The target is hemerythrin from Pseudomonas.

Target sequence: MTAFNPWQEQGLHGRAVIEAQRCWLGQLAEALSARLQQDCSQPAIGECLERLMSGLLQSLVSEEEAYLELGQPADAAHVDAHNQLCMDVLELIKRHERGEPVGLQLLQLLQGWLERHCAQSDRLALH

Starting minibinder: SLEELLEKIENKYEDEQLKKILKTLARLANIAKGKPIDETDIKIMAKVAVKVYKERKGPDAEFSEEQAAEPFKEVLVEVKNQ

The predicted pose of the binder on its target:
């Protein structure tokens, strides 16, 4: 069991923040995926979308702060991947507000993202 | 338009965390490529910005969705008037 939100830990700076955020985002994605498999109602989908978008924005802000502390440019491939995920989630939020049933698309988005993060941090094989 | 929006945010707010949050959202909207921001985008971004700001500052932090939306609405009006 990892920390609920690594942003609240004191003393994390630079690269440690970036790694903690990847772990936290993976845990968030896993929890949201599990919830959607049990409850795919429109309110549940909306809550998951909001929690995912908020977590992604918070991660982007903290990563920018961490890169500034390190005095180096952000890893472009990593930044592009996060930005693309955020834009995909924003589009799903817009569709959901129009009444579209986006639960399957959100699950596919989360599962695809978990597969990438399982290779990097979140699976027992990486620990 | 991105430079214009970033400048409006920098000039309108003093809180550095608030400015970072809004600038991050502005960059995301700009990356959407060929999709101009609309009122729905602004509502969503404002809602998320307030939630993230309160998570970072505490639930008693004073910042509203209307305040968060203001610089984006100003840019949207300018685009329509081209």
């Amino acid at each position: 069991m990892t920390a609920f939100n690594p942003w609240q830990e004191q003393g994390l700076h630079g690269r440690a923040v970036i790694e903690a955020q990847r772990c936290w985002l993976g845990q968030l994605a896993e929890a949201l995926s599990a919830r959607l498999q049990q409850d795919c109602s429109q309110p549940a989908i909306g809550e998951c979308l909001e929690r995912l978008m908020s977590g992604l924005l918070q991660s982007l802000v903290s990563e920018e702060e961490a890169y500034l502390e390190l005095g180096q440019p952000a890893d472009a491939a990593h930044v592009d991947a996060h930005n693309q995920l955020c834009m995909d989630v924003l589009e799903l939020i817009k569709r959901h507000e129009r009444g579209e049933p986006v639960g399957l698309q959100l699950l596919q988005l989360l599962q695809g993202w978990l597969e990438r993060h399982c290779a990097q941090s979140d699976r027992l094989a990486l620990h | 338009s991105l430079e214009e929006l970033l400048e409006k945010i920098e000039n309108k707010y003093e809180d550095e965390q608030l400015k970072k949050i809004l600038k991050t959202l502005a960059r995301l909207a700009n990356i959407a490529k060929g999709k101009p921001i609309d009122e729905t985008d602004i509502k969503i971004m404002a809602k998320v910005a307030v939630k993230v700001y309160k998570e970072r500052k505490g639930p008693d932090a004073e910042f509203s969705e209307e305040q968060a939306a203001e610089p984006f609405k100003e840019v949207l009006v300018e685009v329509k008037n081209q």

All structures and outcomes here were predicted by computer, not measured.

## Trial 1: I21W+D41W

I21W+D41W weakened predicted binding relative to the starting design, which remained the running best. Binder Ile21 had grazed target Leu57 and Val61, while binder Asp41 had formed a salt bridge with target Lys94. The variant could not be placed reliably, so the lost charge pair and added bulk are only possible causes.

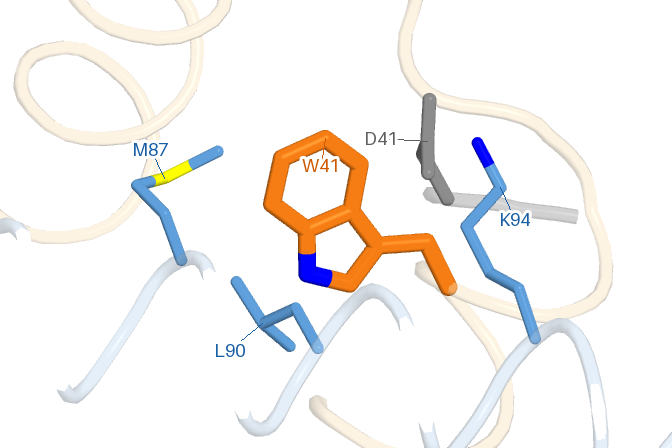
D41W near target Met87, Leu90 and Lys94, with the old side chain gray, the new one orange and target residues blue. These views use one predicted model apiece and draw its polar contacts as dashes; the text goes by what most predictions agree on, which may be fewer bonds.

## Trial 2: R27Q+L28I+E55D

With R27Q+L28I+E55D in place, predicted binding was about the same, and nothing was kept. The binder lost Arg27's salt bridge to target Glu64 and Glu55's hydrogen bond to target Gln58. Its Ile28 still packed against target Leu60 and Cys86, and its Asp55 met target Phe4, suggesting that those polar links were dispensable or compensated.

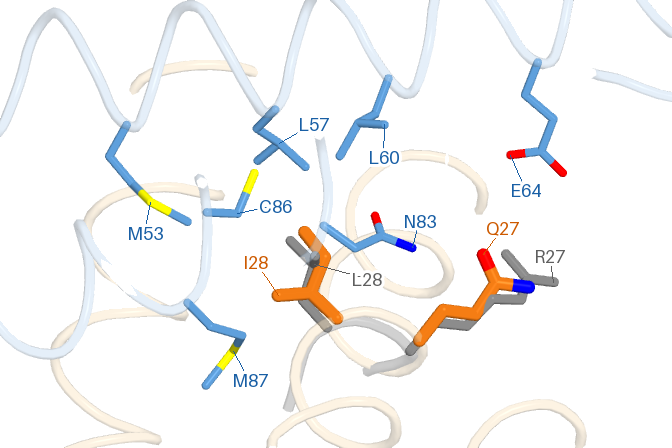
L28I and R27Q beside target Leu60, Glu64, Cys86 and Met87.

## Trial 3: K20E+L25K+L28K

Once the binder acquired K20E+L25K+L28K, the complex was predicted to be far less stable. Its Lys20 had paired with target Glu65, and its two leucines had covered target Leu57, Leu60, Asn83 and Cys86. No dependable pose emerged, but charge repulsion and lysines on a largely greasy surface could both have hurt.

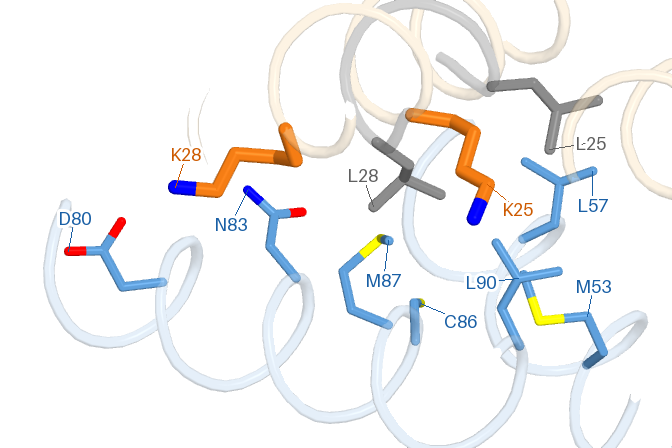
L28K and L25K, laid onto the earlier pose, near target Leu57, Asn83 and Cys86.

## Trial 4: T40W+D41E+E55L

For T40W+D41E+E55L, the prediction was weaker binding. Binder Thr40 and Asp41 had both rested against target Lys94, and the new leucine could not reproduce the hydrogen bond to target Gln58. The variant's position was too uncertain to explain the loss.

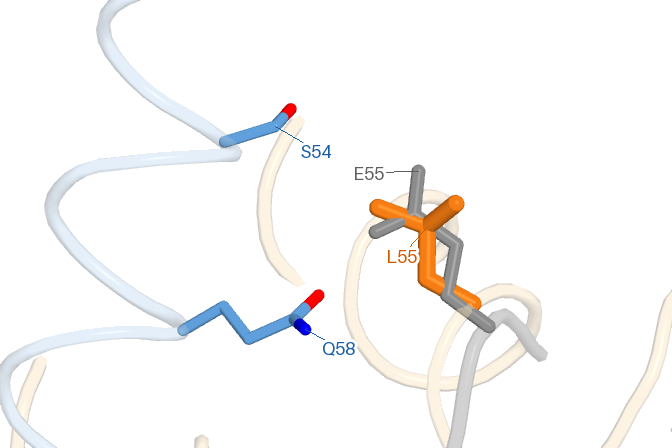
E55L beside target Ser54 and Gln58.

## Trial 5: V52Q+R56E

With V52Q+R56E, the modelled binder engaged the target less well. Its residue 52 left target Leu57, met Phe4 and hydrogen-bonded to Ser54. Its residue 56 exchanged a salt bridge with target Glu65 for a hydrogen bond to the Phe4 backbone. The new bonds apparently did not offset the lost hydrophobic contact and reversed charge.

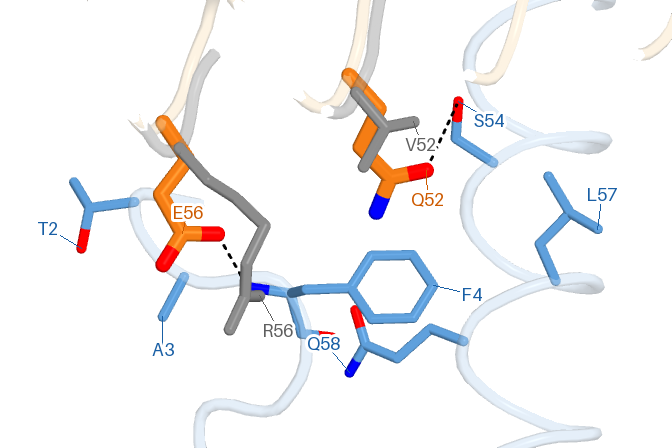
R56E and V52Q near target Phe4, Ser54 and Leu57, with the old binder laid onto the new pose.

## Trial 6: R27Y+L28K

Given R27Y+L28K, the complex was expected to be less stable, and it had no trustworthy pose. The binder gave up the arginine that paired with target Glu64 and the leucine against target Leu60 and Cys86. Since trial 2 had tolerated losing that salt bridge, burying a lysine is the likelier problem.

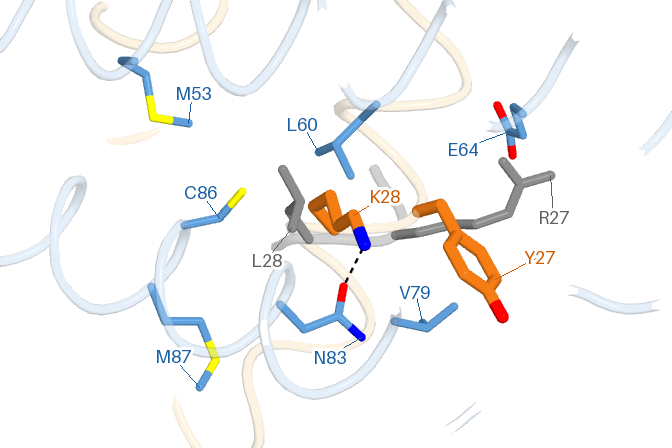
L28K and R27Y near target Leu60, Glu64, Asn83 and Cys86.

## Trial 7: K35W+V52L

K35W+V52L lowered predicted binding. The binder's loop residue Lys35 had made no lasting contact, while its Val52 had sat against target Ser54 and Leu57. Either larger side chain might have disturbed the fit, but no reliable structure showed how.

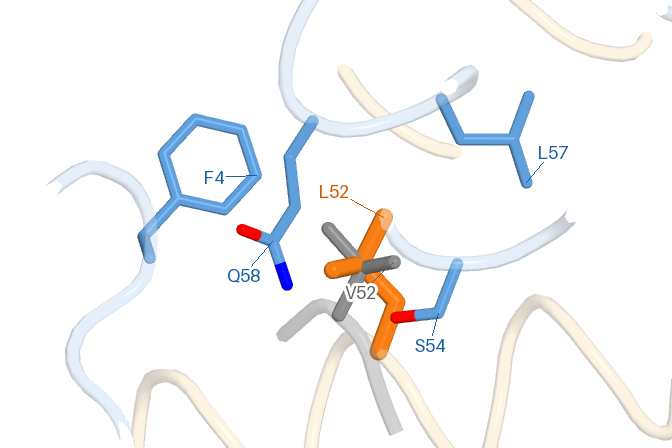
V52L among target Phe4, Ser54, Leu57 and Gln58.

## Trial 8: K43R+V48A

With K43R+V48A in place, predicted binding improved, and this variant became the running best. On the binder's third helix, Lys43 had lacked a steady partner, whereas Arg43 formed a salt bridge with target Glu97. Binder Ala48 only brushed target Met53, Ser54 and Leu57, where valine had packed against Met53 and Leu57. The new charge pair may have helped, as may a smaller side chain between the helices; neither was tested alone.

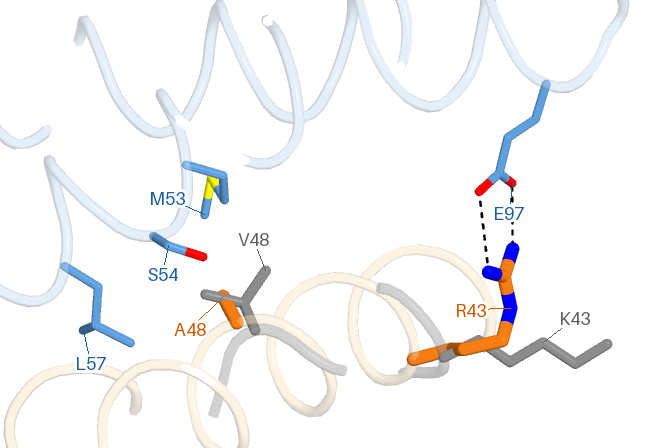
V48A and K43R with target Met53, Ser54, Leu57 and Glu97.

## Trial 9: I37W+E55N

Adding I37W+E55N made the modelled complex more stable, and both replacements were carried forward. In the binder's loop, Trp37 lightly touched target Met87 and Leu90, where isoleucine had made no steady contact. Binder residue 55 moved from target Phe4, its latest partner, to skim Gln58. The binder's Met45 also gained packing against target Met53 and Leu90, so the benefit may have been partly indirect.

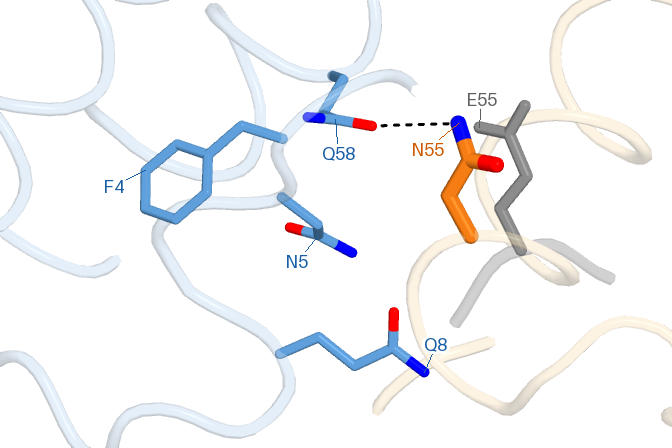
E55N near target Phe4, Asn5, Gln8 and Gln58.

## Trial 10: L25V+R56Y

L25V+R56Y left predicted binding roughly unchanged, and the running best stood. Binder Val25 retained leucine's contact with target Leu57. Binder Tyr56 lost the salt bridge to target Glu65 and just reached Gln8. That bridge therefore looked expendable, hinting that trial 5 had suffered from more than its removal.

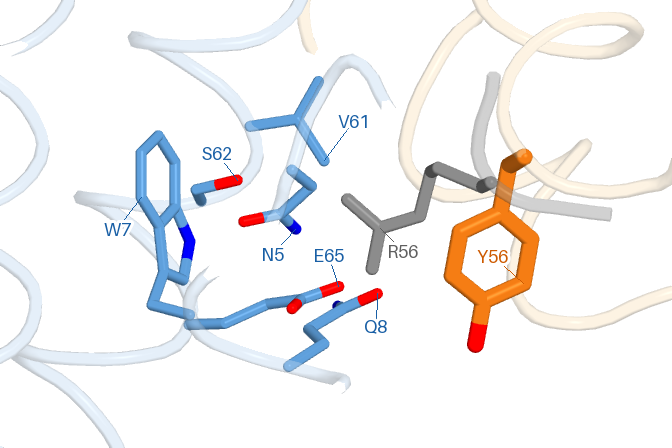
R56Y near target Gln8, Val61 and Glu65.

## Trial 11: Q17D+I31F+K35H

With Q17D+I31F+K35H, the binder was predicted to engage the target better, and all three replacements joined the running best. On its second helix, Ile31 had contacted only target Asn83, but Phe31 spread across Asp80, Asn83 and Gln84. A flat ring can rest on the carbon portions of such polar side chains. Binder His35 added packing against target Met87, while binder residue 17 lost a faint contact with target Glu65. Broader coverage by the two rings plausibly explains the gain.

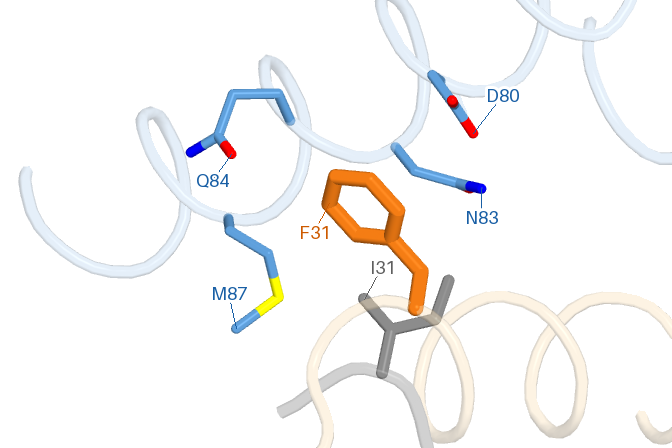
I31F beside target Asp80, Asn83, Gln84 and Met87.

## Trial 12: K20R+F31Y+M45F

After K20R+F31Y+M45F, the computed complex was about as stable as before, and none was retained. Binder Tyr31 preserved the ring's packing and hydrogen-bonded to target Gln84, while binder Phe45 extended from target Met53 to Cys86 and Leu90. However, the salt bridge from binder position 20 to target Glu65 disappeared, as did some packing on target Leu57. Gains and losses may have cancelled.

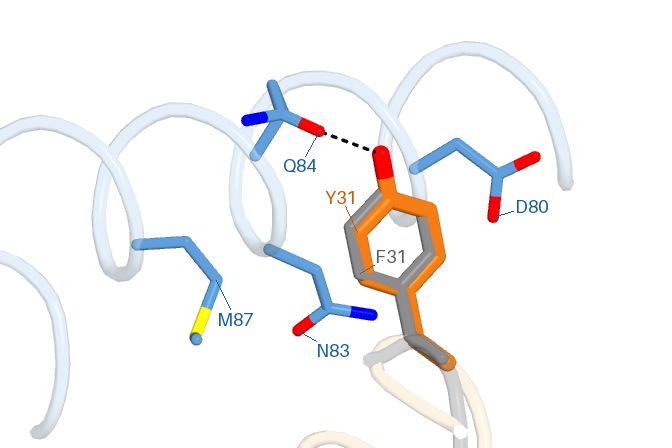
F31Y beside target Asp80, Asn83, Gln84 and Met87.

## Trial 13: T24Y+L28T

T24Y+L28T weakened predicted binding relative to the running best. Binder Tyr24 kept threonine's target partners, Leu57, Leu60 and Val61. Binder Thr28 traded packing on target Asn83, Cys86 and Met87 for a hydrogen bond to Asn83. The binder's Leu25 and Ala48 also lost contacts, perhaps reflecting a shifted fit.

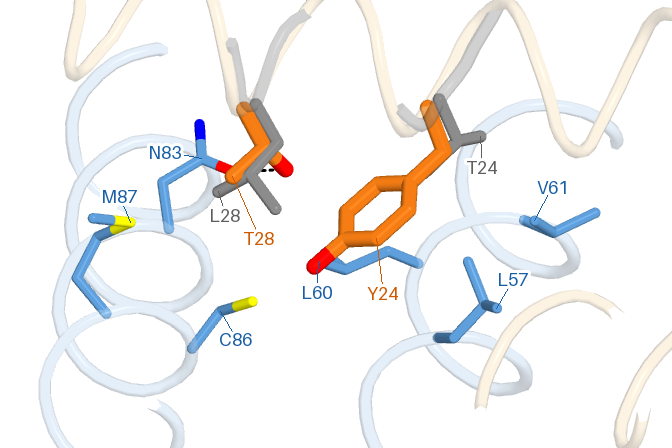
T24Y and L28T with target Leu57, Leu60, Val61 and Asn83.

## Trial 14: F31I+V52M

With F31I+V52M in place, modelled engagement was far worse. Binder Met52 added packing on target Val61 and a backbone hydrogen bond to target Trp7. But binder Ile31 reached only target Asn83, and the binder's His35 and Trp37 both left target Met87. Removing the ring may have loosened the neighboring loop's hold.

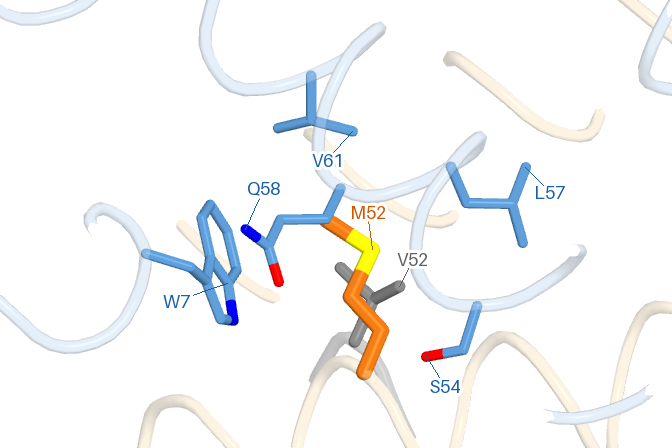
V52M among target Trp7, Leu57, Gln58 and Val61.

## Trial 15: F31I+W37M

When the binder acquired F31I+W37M, predicted stability fell sharply. Its Ile31 again lost target Asp80 and Gln84, and its Met37 merely grazed target Leu90, where tryptophan had packed on both Met87 and Leu90. Two large losses sharing F31I suggest that the ring mattered, although neither isolated it.

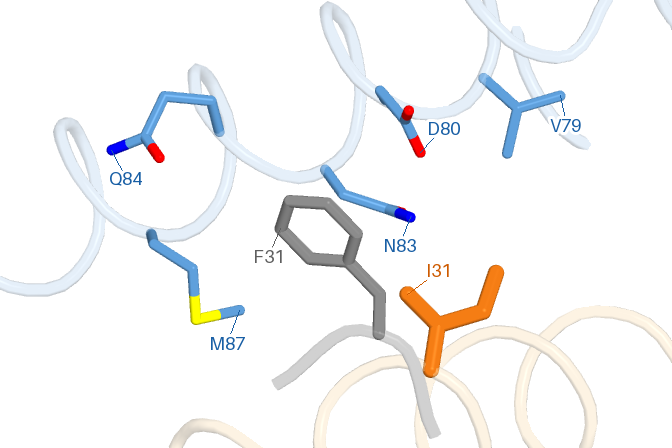
F31I near target Asp80, Asn83, Gln84 and Met87.

## Trial 16: L28T+A49L+V52Q

For L28T+A49L+V52Q, predicted binding was about level with the running best, which stayed. Binder Thr28 again hydrogen-bonded to target Asn83, and binder Leu49, like alanine, hardly reached target Leu57. Binder Gln52 hydrogen-bonded to target Ser54 and, unlike in trial 5, kept its packing on Leu57. That may have offset the reduced packing at binder position 28.

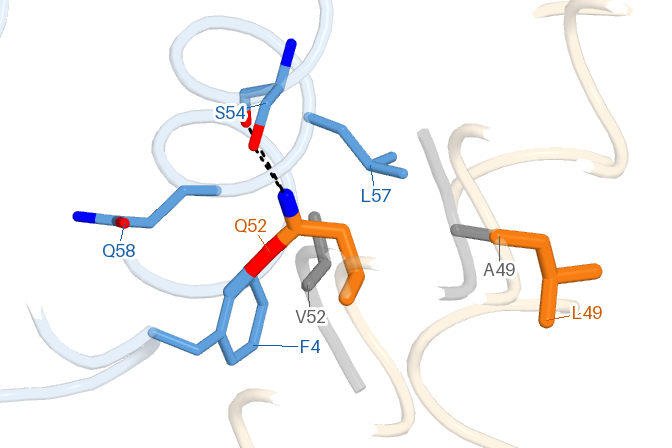
V52Q and A49L near target Phe4, Ser54, Leu57 and Gln58.

## What this target wants

The best design came from trial 11 and carried Q17D+I31F+K35H+I37W+K43R+V48A+E55N. It was predicted to bind far better than the start, with a confidently modelled interface.

Final sequence: SLEELLEKIENKYEDEDLKKILKTLARLANFAKGHPWDETDIRIMAKAAVKVYKNRKGPDAEFSEEQAAEPFKEVLVEVKNQ

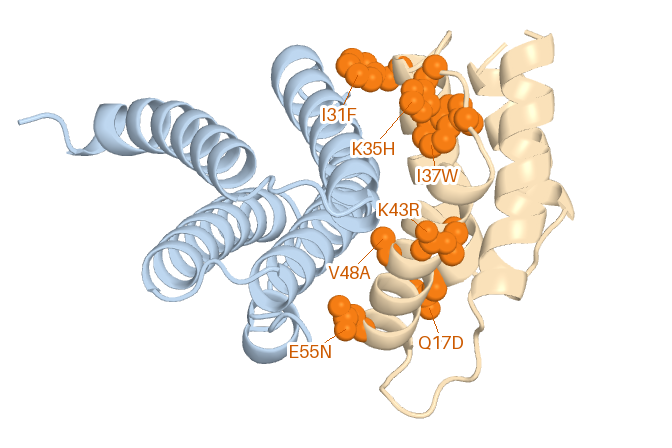
The final complex, with the target pale blue, the binder pale orange and side chains that differ from the start as orange spheres.

The predictions favor a core of compact, uncharged side chains. Binder Thr24, Leu25, Ala48 and Val52 covered the target helix from Met53 to Val61, helped by binder Met45, while binder Leu28 and Ile44 met the helix running through target Asn83 to Ile93. Beside that core, they favor rings: phenylalanine or tyrosine at binder position 31 over target Asp80, Asn83 and Gln84, and the binder's His35 and Trp37 around target Met87.

Around the edge, the favored charges complement the target's. Binder Lys20, Arg27 and Arg56 faced target Glu64 and Glu65, binder Lys47 and Lys51 faced target Glu50, binder Arg43 paired with target Glu97, and binder Asp38 and Asp41 held target Lys94. Some of these bridges could be lost at little predicted cost.

With the caution that replacements always came in groups, the predictions argue against lysine in the binder's core at 25 or 28, acidic residues at 20 or 56, tryptophan at 40 or 41, and above all, alongside buried charge, giving up the aromatic ring at 31.